A nanobody interface on an Aspergillus thioesterase domain-containing protein

The surface covered by the binder was formed mainly by helices and loops of a thioesterase domain-containing protein from Aspergillus, and it combined hydrophobic patches with several charged side chains. The binder was a 118-residue nanobody. All structures and binding outcomes described here were computed rather than measured.

Target sequence: MHQAASRVSSLNDDGKFTSQRTDGPGKGHDHRPGPLLQCLLEGYQPTIRPHRLGRELEAVLQLSRRQQMCYYEGKLFGGYLTFLLDQILADCCKPAVTAYLHTDFARPIAPHETIHLRAWPEKIEGRKVFLRGAIQVSADHGHGMVDAVQARALFIRSKSHNATHA

Starting nanobody: QVQLQESGGGLVQAGGSLRLSCAASGSISNIIVSGWYRQAPGKEREFVAAIFSGGSTDYADSVKGRFTISRDNAKNTVYLQMNSLKPEDTAVYYCAVVKYSSGLKEYWGQGTQVTVSS

This is the structural model for those sequences.
């Protein structure tokens, strides 16, 4: 019987990717991210600023040649843009899990454009963290930034856990 | 979860050709990139070829011009056509896909042996 055995690479504790193991025991279970996974977040080094509700993150990306190939009909693929937003939103409030993520694509982004990812908290209610995110590009006249993609998200923070895990 | 089924490996004479296949099943929506790695004995795993969501392809310099990656979306299958094979192409070849779901996830096949005799 031809059971396809799949392996899922796990994200290392540097926090850039999420991977899960799905194959059976033992054989060939190298779960480290491969070059294909790593290239999708190349250059992602968010900076952290204080925010009244916690922290705000920003990352500036000039996409590599391979990242620029994540396009459809001449513009960056919406699924890839959503991934980038999910990543910076998660980094803004981790450890937490995404309850929802809504994206509005206001304008297309050409693959060569420098993009600015931003994430910040809007409201906190107990374990619920309501976040905003954006992907910004330079305005046409070179003055300031415009939102090409906007996001609203809800993340649920992990319950407090005992110090014995620390 | 994505399951990957590889086929097409084997023994071939130098100068010959092989076609590797990687059939994907399960939750296969939102695949951003599919590709192939290889690992020869005593060497680190290396990138071979990739095909991206828009159909663009990329290749390692060592295989450019000899290998072609392609995709059949109706069969959810990615192919690696390997021509003009050399003994240094001998390796275990791994299929991989990267998709977005709850985070970015990379799925790997079991690997298939390709042996090129001189």
């Amino acid at each position: 019987m031809h059971q396809a055995a799949s392996r899922v690479s796990s994200l290392n504790d540097d926090g850039k990717f999420t991977s899960q193991r799905t194959d059976g025991p033992g054989k060939g279970h190298d779960h480290r991210p491969g070059p294909l996974l790593q290239c999708l977040l190349e250059g992602y080094q968010p900076t952290i600023r204080p925010h009244r509700l916690g922290r705000e993150l920003e990352a500036v990306l000039q996409l590599s040649r391979r990242q620029q190939m994540c396009y459809y009909e001449g513009k960056l693929f919406g699924g890839y843009l959503t991934f980038l937003l999910d990543q910076i939103l998660a980094d803004c409030c981790k450890p937490a899990v995404t309850a929802y993520l809504h994206t509005d694509f206001a304008r297309p982004i050409a693959p060569h454009e420098t993009i600015h990812l931003r994430a910040w908290p809007e409201k906190i209610e107990g374990r619920k963290v309501f976040l905003r995110g954006a992907i910004q590009v330079s305005a046409d006249h070179g003055h300031g930034m415009v939102d090409a993609v906007q996001a609203r998200a809800l993340f649920i923070r992990s319950k407090s856990h005992n110090a014995t895990h620390a | 979860q994505v399951q990957l089924q590889e086929s097409g490996g084997g023994l071939v004479q130098a100068g010959g050709s092989l076609r590797l296949s990687c059939a994907a099943s399960g939750s296969i929506s939102n695949i951003i990139v599919s590709g192939w790695y290889r690992q020869a004995p005593g060497k680190e795993r290396e990138f071979v070829a990739a095909i991206f969501s828009g159909g663009s392809t990329d290749y390692a310099d060592s295989v450019k011009g000899r290998f072609t990656i392609s995709r059949d979306n109706a069969k959810n299958t990615v192919y690696l056509q390997m021509n003009s094979l050399k003994p240094e192409d001998t390796a275990v070849y791994y299929c991989a896909v990267v998709k977005y779901s709850s985070g970015l996830k990379e799925y790997w096949g079991q690997g298939t042996q390709v042996t090129v005799s001189s």

Numbering runs sequentially along each chain and follows no antibody scheme. Each step introduced substitutions into the reference, the best nanobody up to that point.

The first step combined Y100→R and S101→A in CDR3. Y100 lay against target T82, F83 and D86, hydrogen bonding to the aspartate, while S101 had no steady partner. The variant's predicted binding was weaker than the reference's. No reliable pose emerged; arginine may have suited the surroundings of target F83 poorly, although its effect was not isolated.

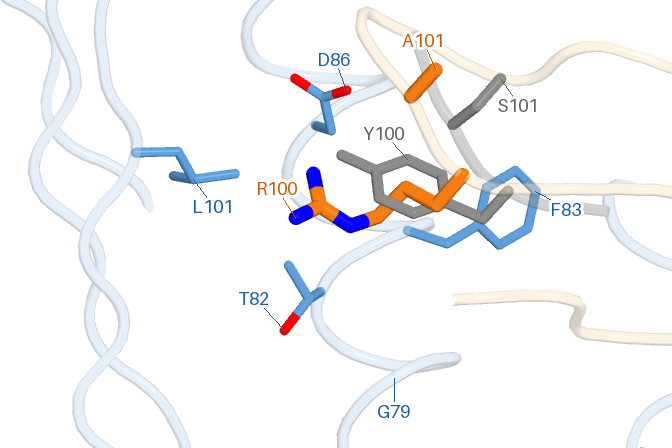
Y100→R and S101→A near target T82, F83 and D86, with old side chains gray, new ones orange and target residues blue. Only one of the repeated predictions is pictured each time, with dashes for its possible hydrogen bonds; the text goes by what most predictions agree on, which may be fewer bonds.

Next, Y100→W was paired with F52→W in CDR2, where the phenylalanine touched target R66, M69 and C70. Introducing both tryptophans was predicted to lower binding sharply. The pose was uncertain, and either larger ring might have crowded its site.

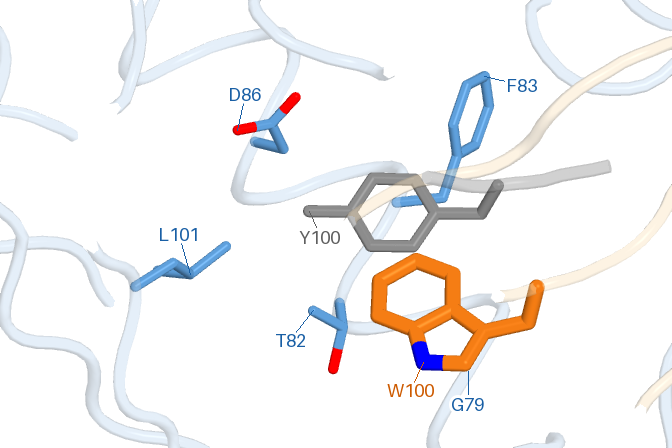
Y100→W near target T82, F83 and D86.

In CDR1, S34→L replaced a serine that only grazed target L36. The computed result was essentially unaffected binding. The leucine found no steady partner, suggesting a peripheral position. Elsewhere, contacts with target S19 and P35 appeared, while backbone hydrogen bonds to target S6, R7 and S9 disappeared. The substitution was not retained.

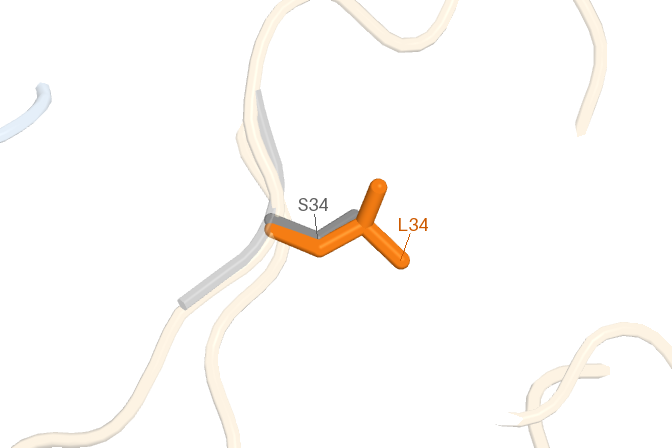
S34→L, with no target residue near enough to draw.

I32→L in CDR1 came with Y107→A in CDR3. The isoleucine rested on target L40 and C70, and the tyrosine on target V8. The pair seemed to leave predicted affinity lower. Without a dependable pose, altered branching and the missing aromatic ring remained equally plausible causes.

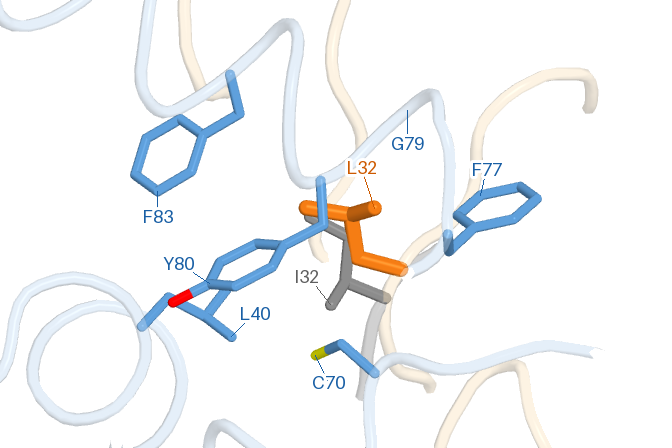
I32→L among target L40, C70, F77 and Y80.

S53→E and L104→F changed a CDR2 serine touching target F77 and a CDR3 leucine nestled among target F17, L37, L40 and F83. Their modelled effect was to reduce binding. The complex was poorly defined, but either a charge beside an aromatic ring or extra bulk in a hydrophobic cluster could have been costly.

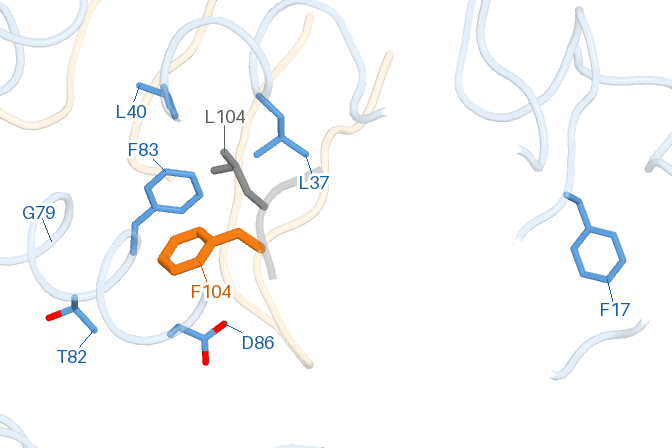
L104→F among target F17, L37, L40 and F83.

K105→Q and E106→Y altered neighbours in CDR3. K105 touched target V8, while E106 contacted target L37 and hydrogen bonded to the backbone of target S9 and G34. This variant's computed binding was far weaker than the reference's. It could not be placed reliably, and loss of the glutamate's side-chain hydrogen bond was one possible contributor.

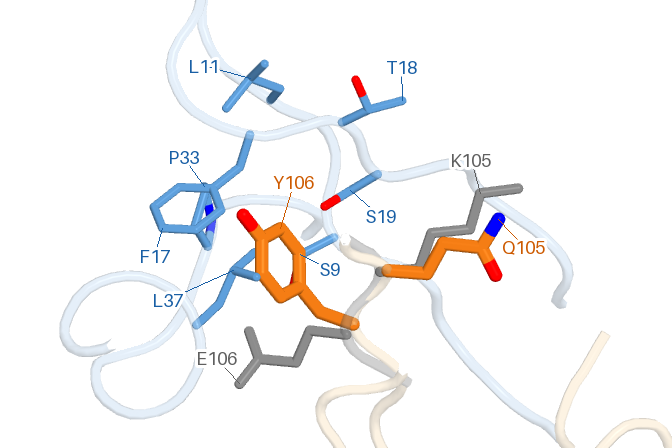
K105→Q and E106→Y, overlaid on the earlier pose, near target S9, S19 and L37.

S56→N changed a CDR2 serine that touched target M69 and hydrogen bonded to target Y71. Introducing asparagine was predicted to leave binding intact. It kept both interactions and also leaned on the tyrosine, so another small polar residue apparently served as well. The reference stayed unchanged.

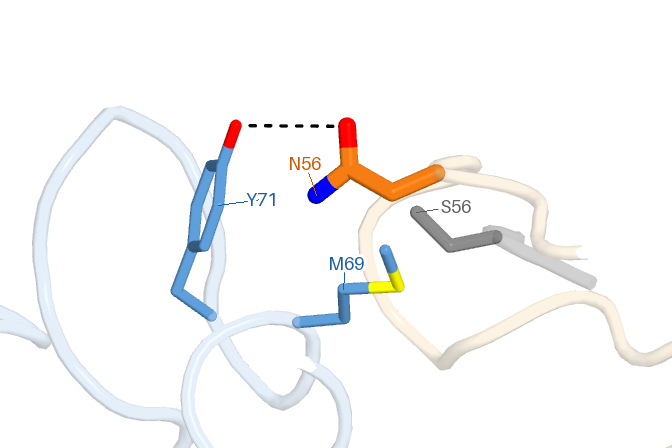
S56→N beside target M69 and Y71.

D58→S removed a CDR2 aspartate that formed salt bridges with target R65 and R66 and touched target M69. The upshot was much poorer predicted binding. No trustworthy pose remained, probably because a neutral serine could not balance two adjacent positive charges.

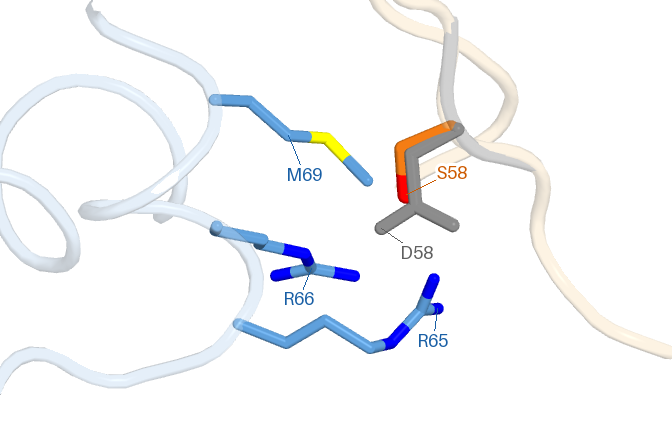
D58→S, overlaid on the earlier pose, near target R65, R66 and M69.

S56→F returned to the serine beside target M69 and Y71. Phenylalanine appeared to leave modelled affinity far lower. Its contacts were unresolved, but the contrast with asparagine suggested that this position needed modest size, hydrogen bonding capacity or both.

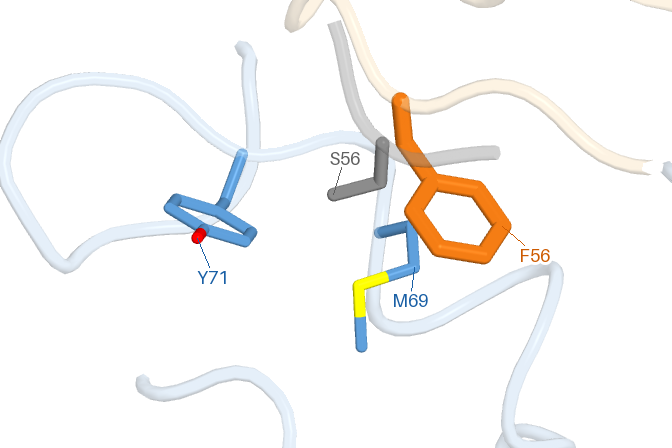
S56→F beside target M69 and Y71.

I32→H replaced the CDR1 isoleucine lying on target L40 and C70. Its predicted effect was a large reduction in binding. The nanobody had no settled placement, consistent with a flat, polar imidazole fitting badly into a hydrophobic site.

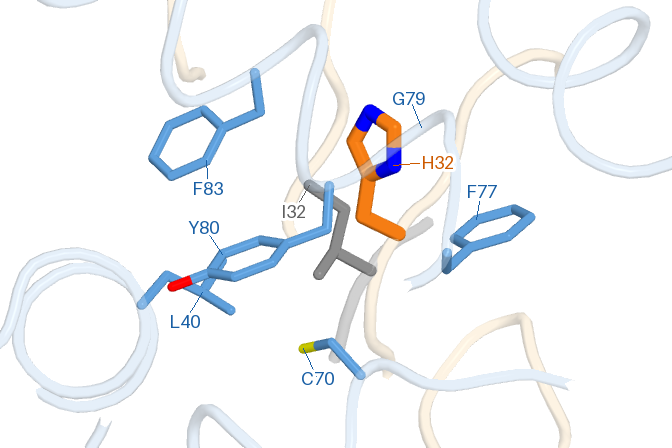
I32→H among target L40, C70, F77 and F83.

G54→S in CDR2 was combined with S101→A in CDR3. The glycine shared a backbone hydrogen bond with target Y71, whereas S101 lacked a steady contact. Predicted binding of this variant was stronger than the reference's. S54 kept that bond, touched the tyrosine and added hydrogen bonds to the backbone of target M69, although binder S56 lost its bond to target Y71. A101 remained unengaged, so the serine was the likelier contributor, though it was not tested alone. Both substitutions entered the reference.

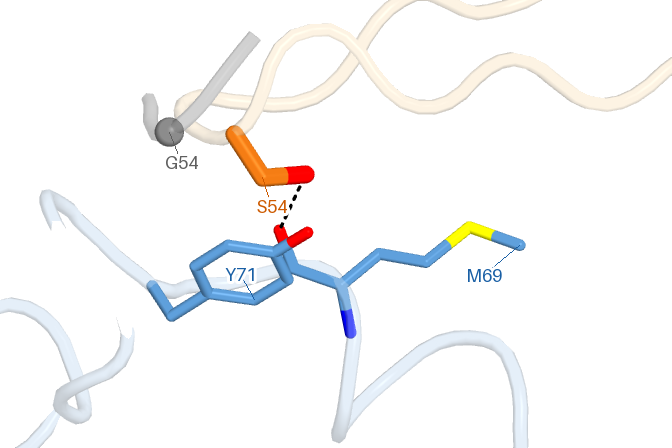
G54→S beside target M69 and Y71.

S54→Y and E106→D then altered that new serine, bonded to target M69 and Y71, and the CDR3 glutamate resting on target L37. Introducing them was expected to lower binding greatly. With no credible pose, an oversized tyrosine could not be distinguished from an aspartate of insufficient reach as the cause.

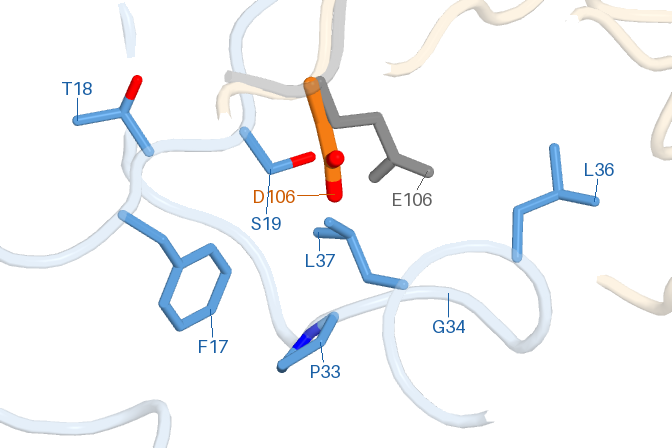
E106→D, overlaid on the earlier pose, near target S19, G34 and L37.

G103→V changed a CDR3 glycine in marginal contact with target D86. The computed result was far poorer binding. Valine gained no steady partner, and the contacts offered no explanation; the loop may have needed the backbone freedom of glycine.

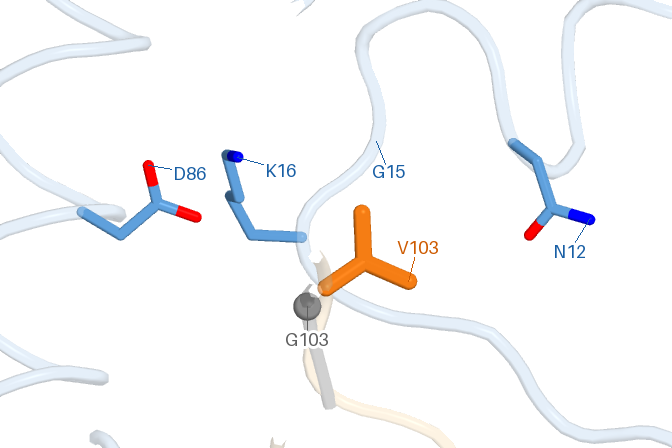
G103→V near target N12, G15, K16 and D86.

G35→W replaced a CDR1 glycine that just brushed target L36. It seemed to leave predicted affinity much lower. The pose became unreliable, perhaps because the indole occupied space needed by that target leucine.

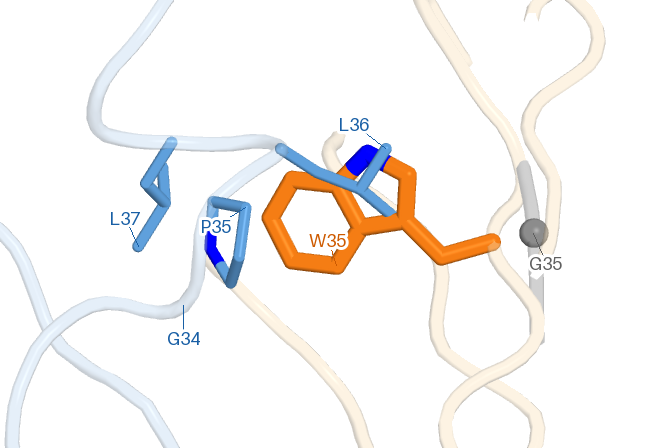
G35→W, overlaid on the earlier pose, near target P35, L36 and L37.

Y100→P exchanged the CDR3 tyrosine that lay on target T82 and F83 and hydrogen bonded to target D86. Its modelled effect was to improve binding greatly. The pose shifted, with proline seated against target G79, T82 and F83. Binder S102 gained a hydrogen bond to the backbone of target T98, and binder K105 reached target D86. A compact, rigid ring plausibly shaped the loop for a closer fit to this helix, outweighing the lost tyrosine bond. This variant became the reference.

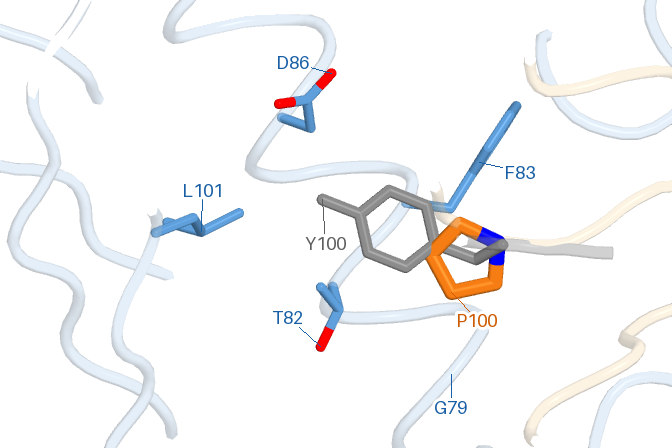
Y100→P near target G79, T82, F83 and D86.

N30→T in CDR1 accompanied S53→M in CDR2. N30 skimmed target F77 and G79, while S53 touched target F77 and hydrogen bonded to the backbone of target Y71. The variant's predicted binding was far weaker than the reference's. In a shifted pose, T30 met target F77 and M53 spread over target C70, Y71, Y72 and F77. However, the hydrogen bond vanished and binder I32 lost target L40, G79 and Y80, which may have cost more than the new packing returned.

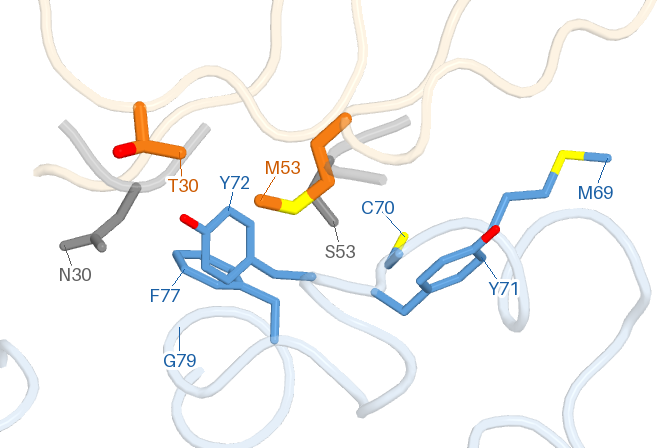
N30→T and S53→M near target C70, Y71, Y72 and F77.

S53→L changed the same serine beside target Y71 and F77, while A96→W replaced a CDR3 alanine lightly touching target L36. Introducing the pair was predicted to lower binding steeply. No dependable pose was found; loss of the small polar residue, crowding by tryptophan or both might have been responsible.

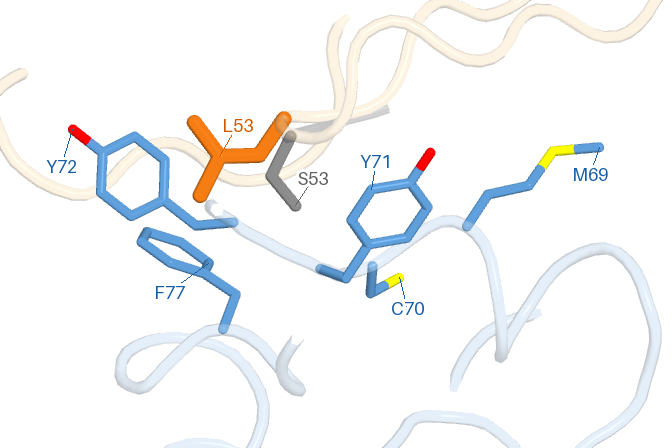
S53→L, overlaid on the earlier pose, near target Y71, Y72 and F77.

F52→M replaced the CDR2 ring that now contacted target C39, R66, M69 and C70. The outcome was much poorer computed binding. Methionine touched target M69, C70 and F77 in a shifted pose, and binder I32 lost the latter two. A flexible chain apparently could not hold the position as the broad aromatic ring had.

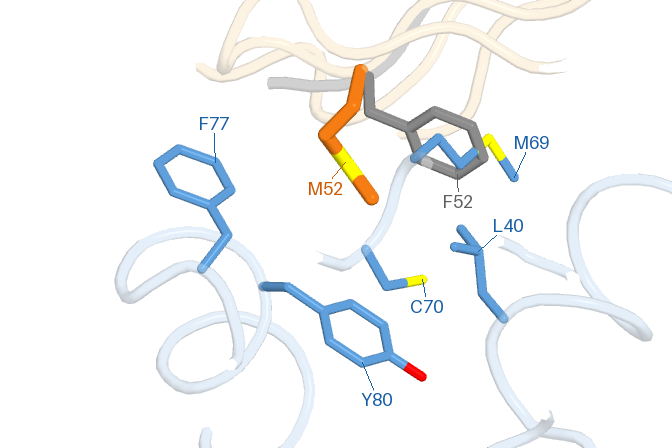
F52→M near target M69, C70 and F77, with the old binder overlaid on the new pose.

The best design overall carried G54→S, Y100→P and S101→A. Its interface was confidently modelled, and its predicted binding was far stronger than that of the starting nanobody.

Final nanobody: QVQLQESGGGLVQAGGSLRLSCAASGSISNIIVSGWYRQAPGKEREFVAAIFSSGSTDYADSVKGRFTISRDNAKNTVYLQMNSLKPEDTAVYYCAVVKPASGLKEYWGQGTQVTVSS

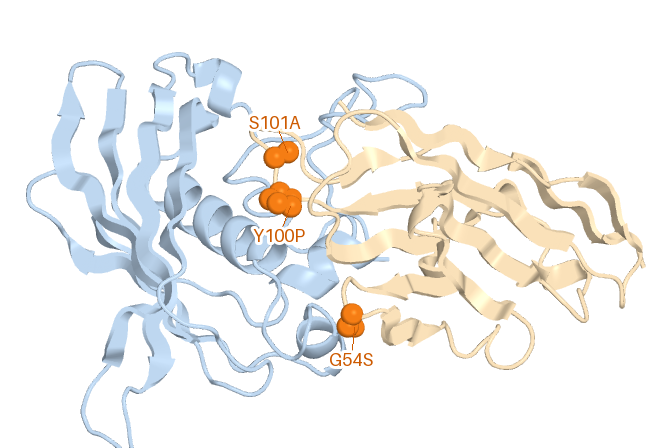
The final complex, with the target pale blue, the binder pale orange and side chains differing from the start as orange spheres.

The predictions favored a hydrophobic centre with polar contacts around it. Binder I32 lay among target L40, C70, F77, Y80 and F83, while binder V33, Y37, F47 and V98 surrounded target L36. Single substitutions supported an aliphatic residue at binder position 32, phenylalanine at 52, an acid at 58 facing target R65 and R66, and proline at 100 against the helix bearing target F83. Along target M69 to Y71, the models favored small polar residues: serine or asparagine at binder position 56 and, on the less direct evidence of paired substitutions, serine at 53 and 54. They disfavored histidine at 32, loss of the charge at 58, an aromatic ring at 56, and added bulk at binder G35 or G103.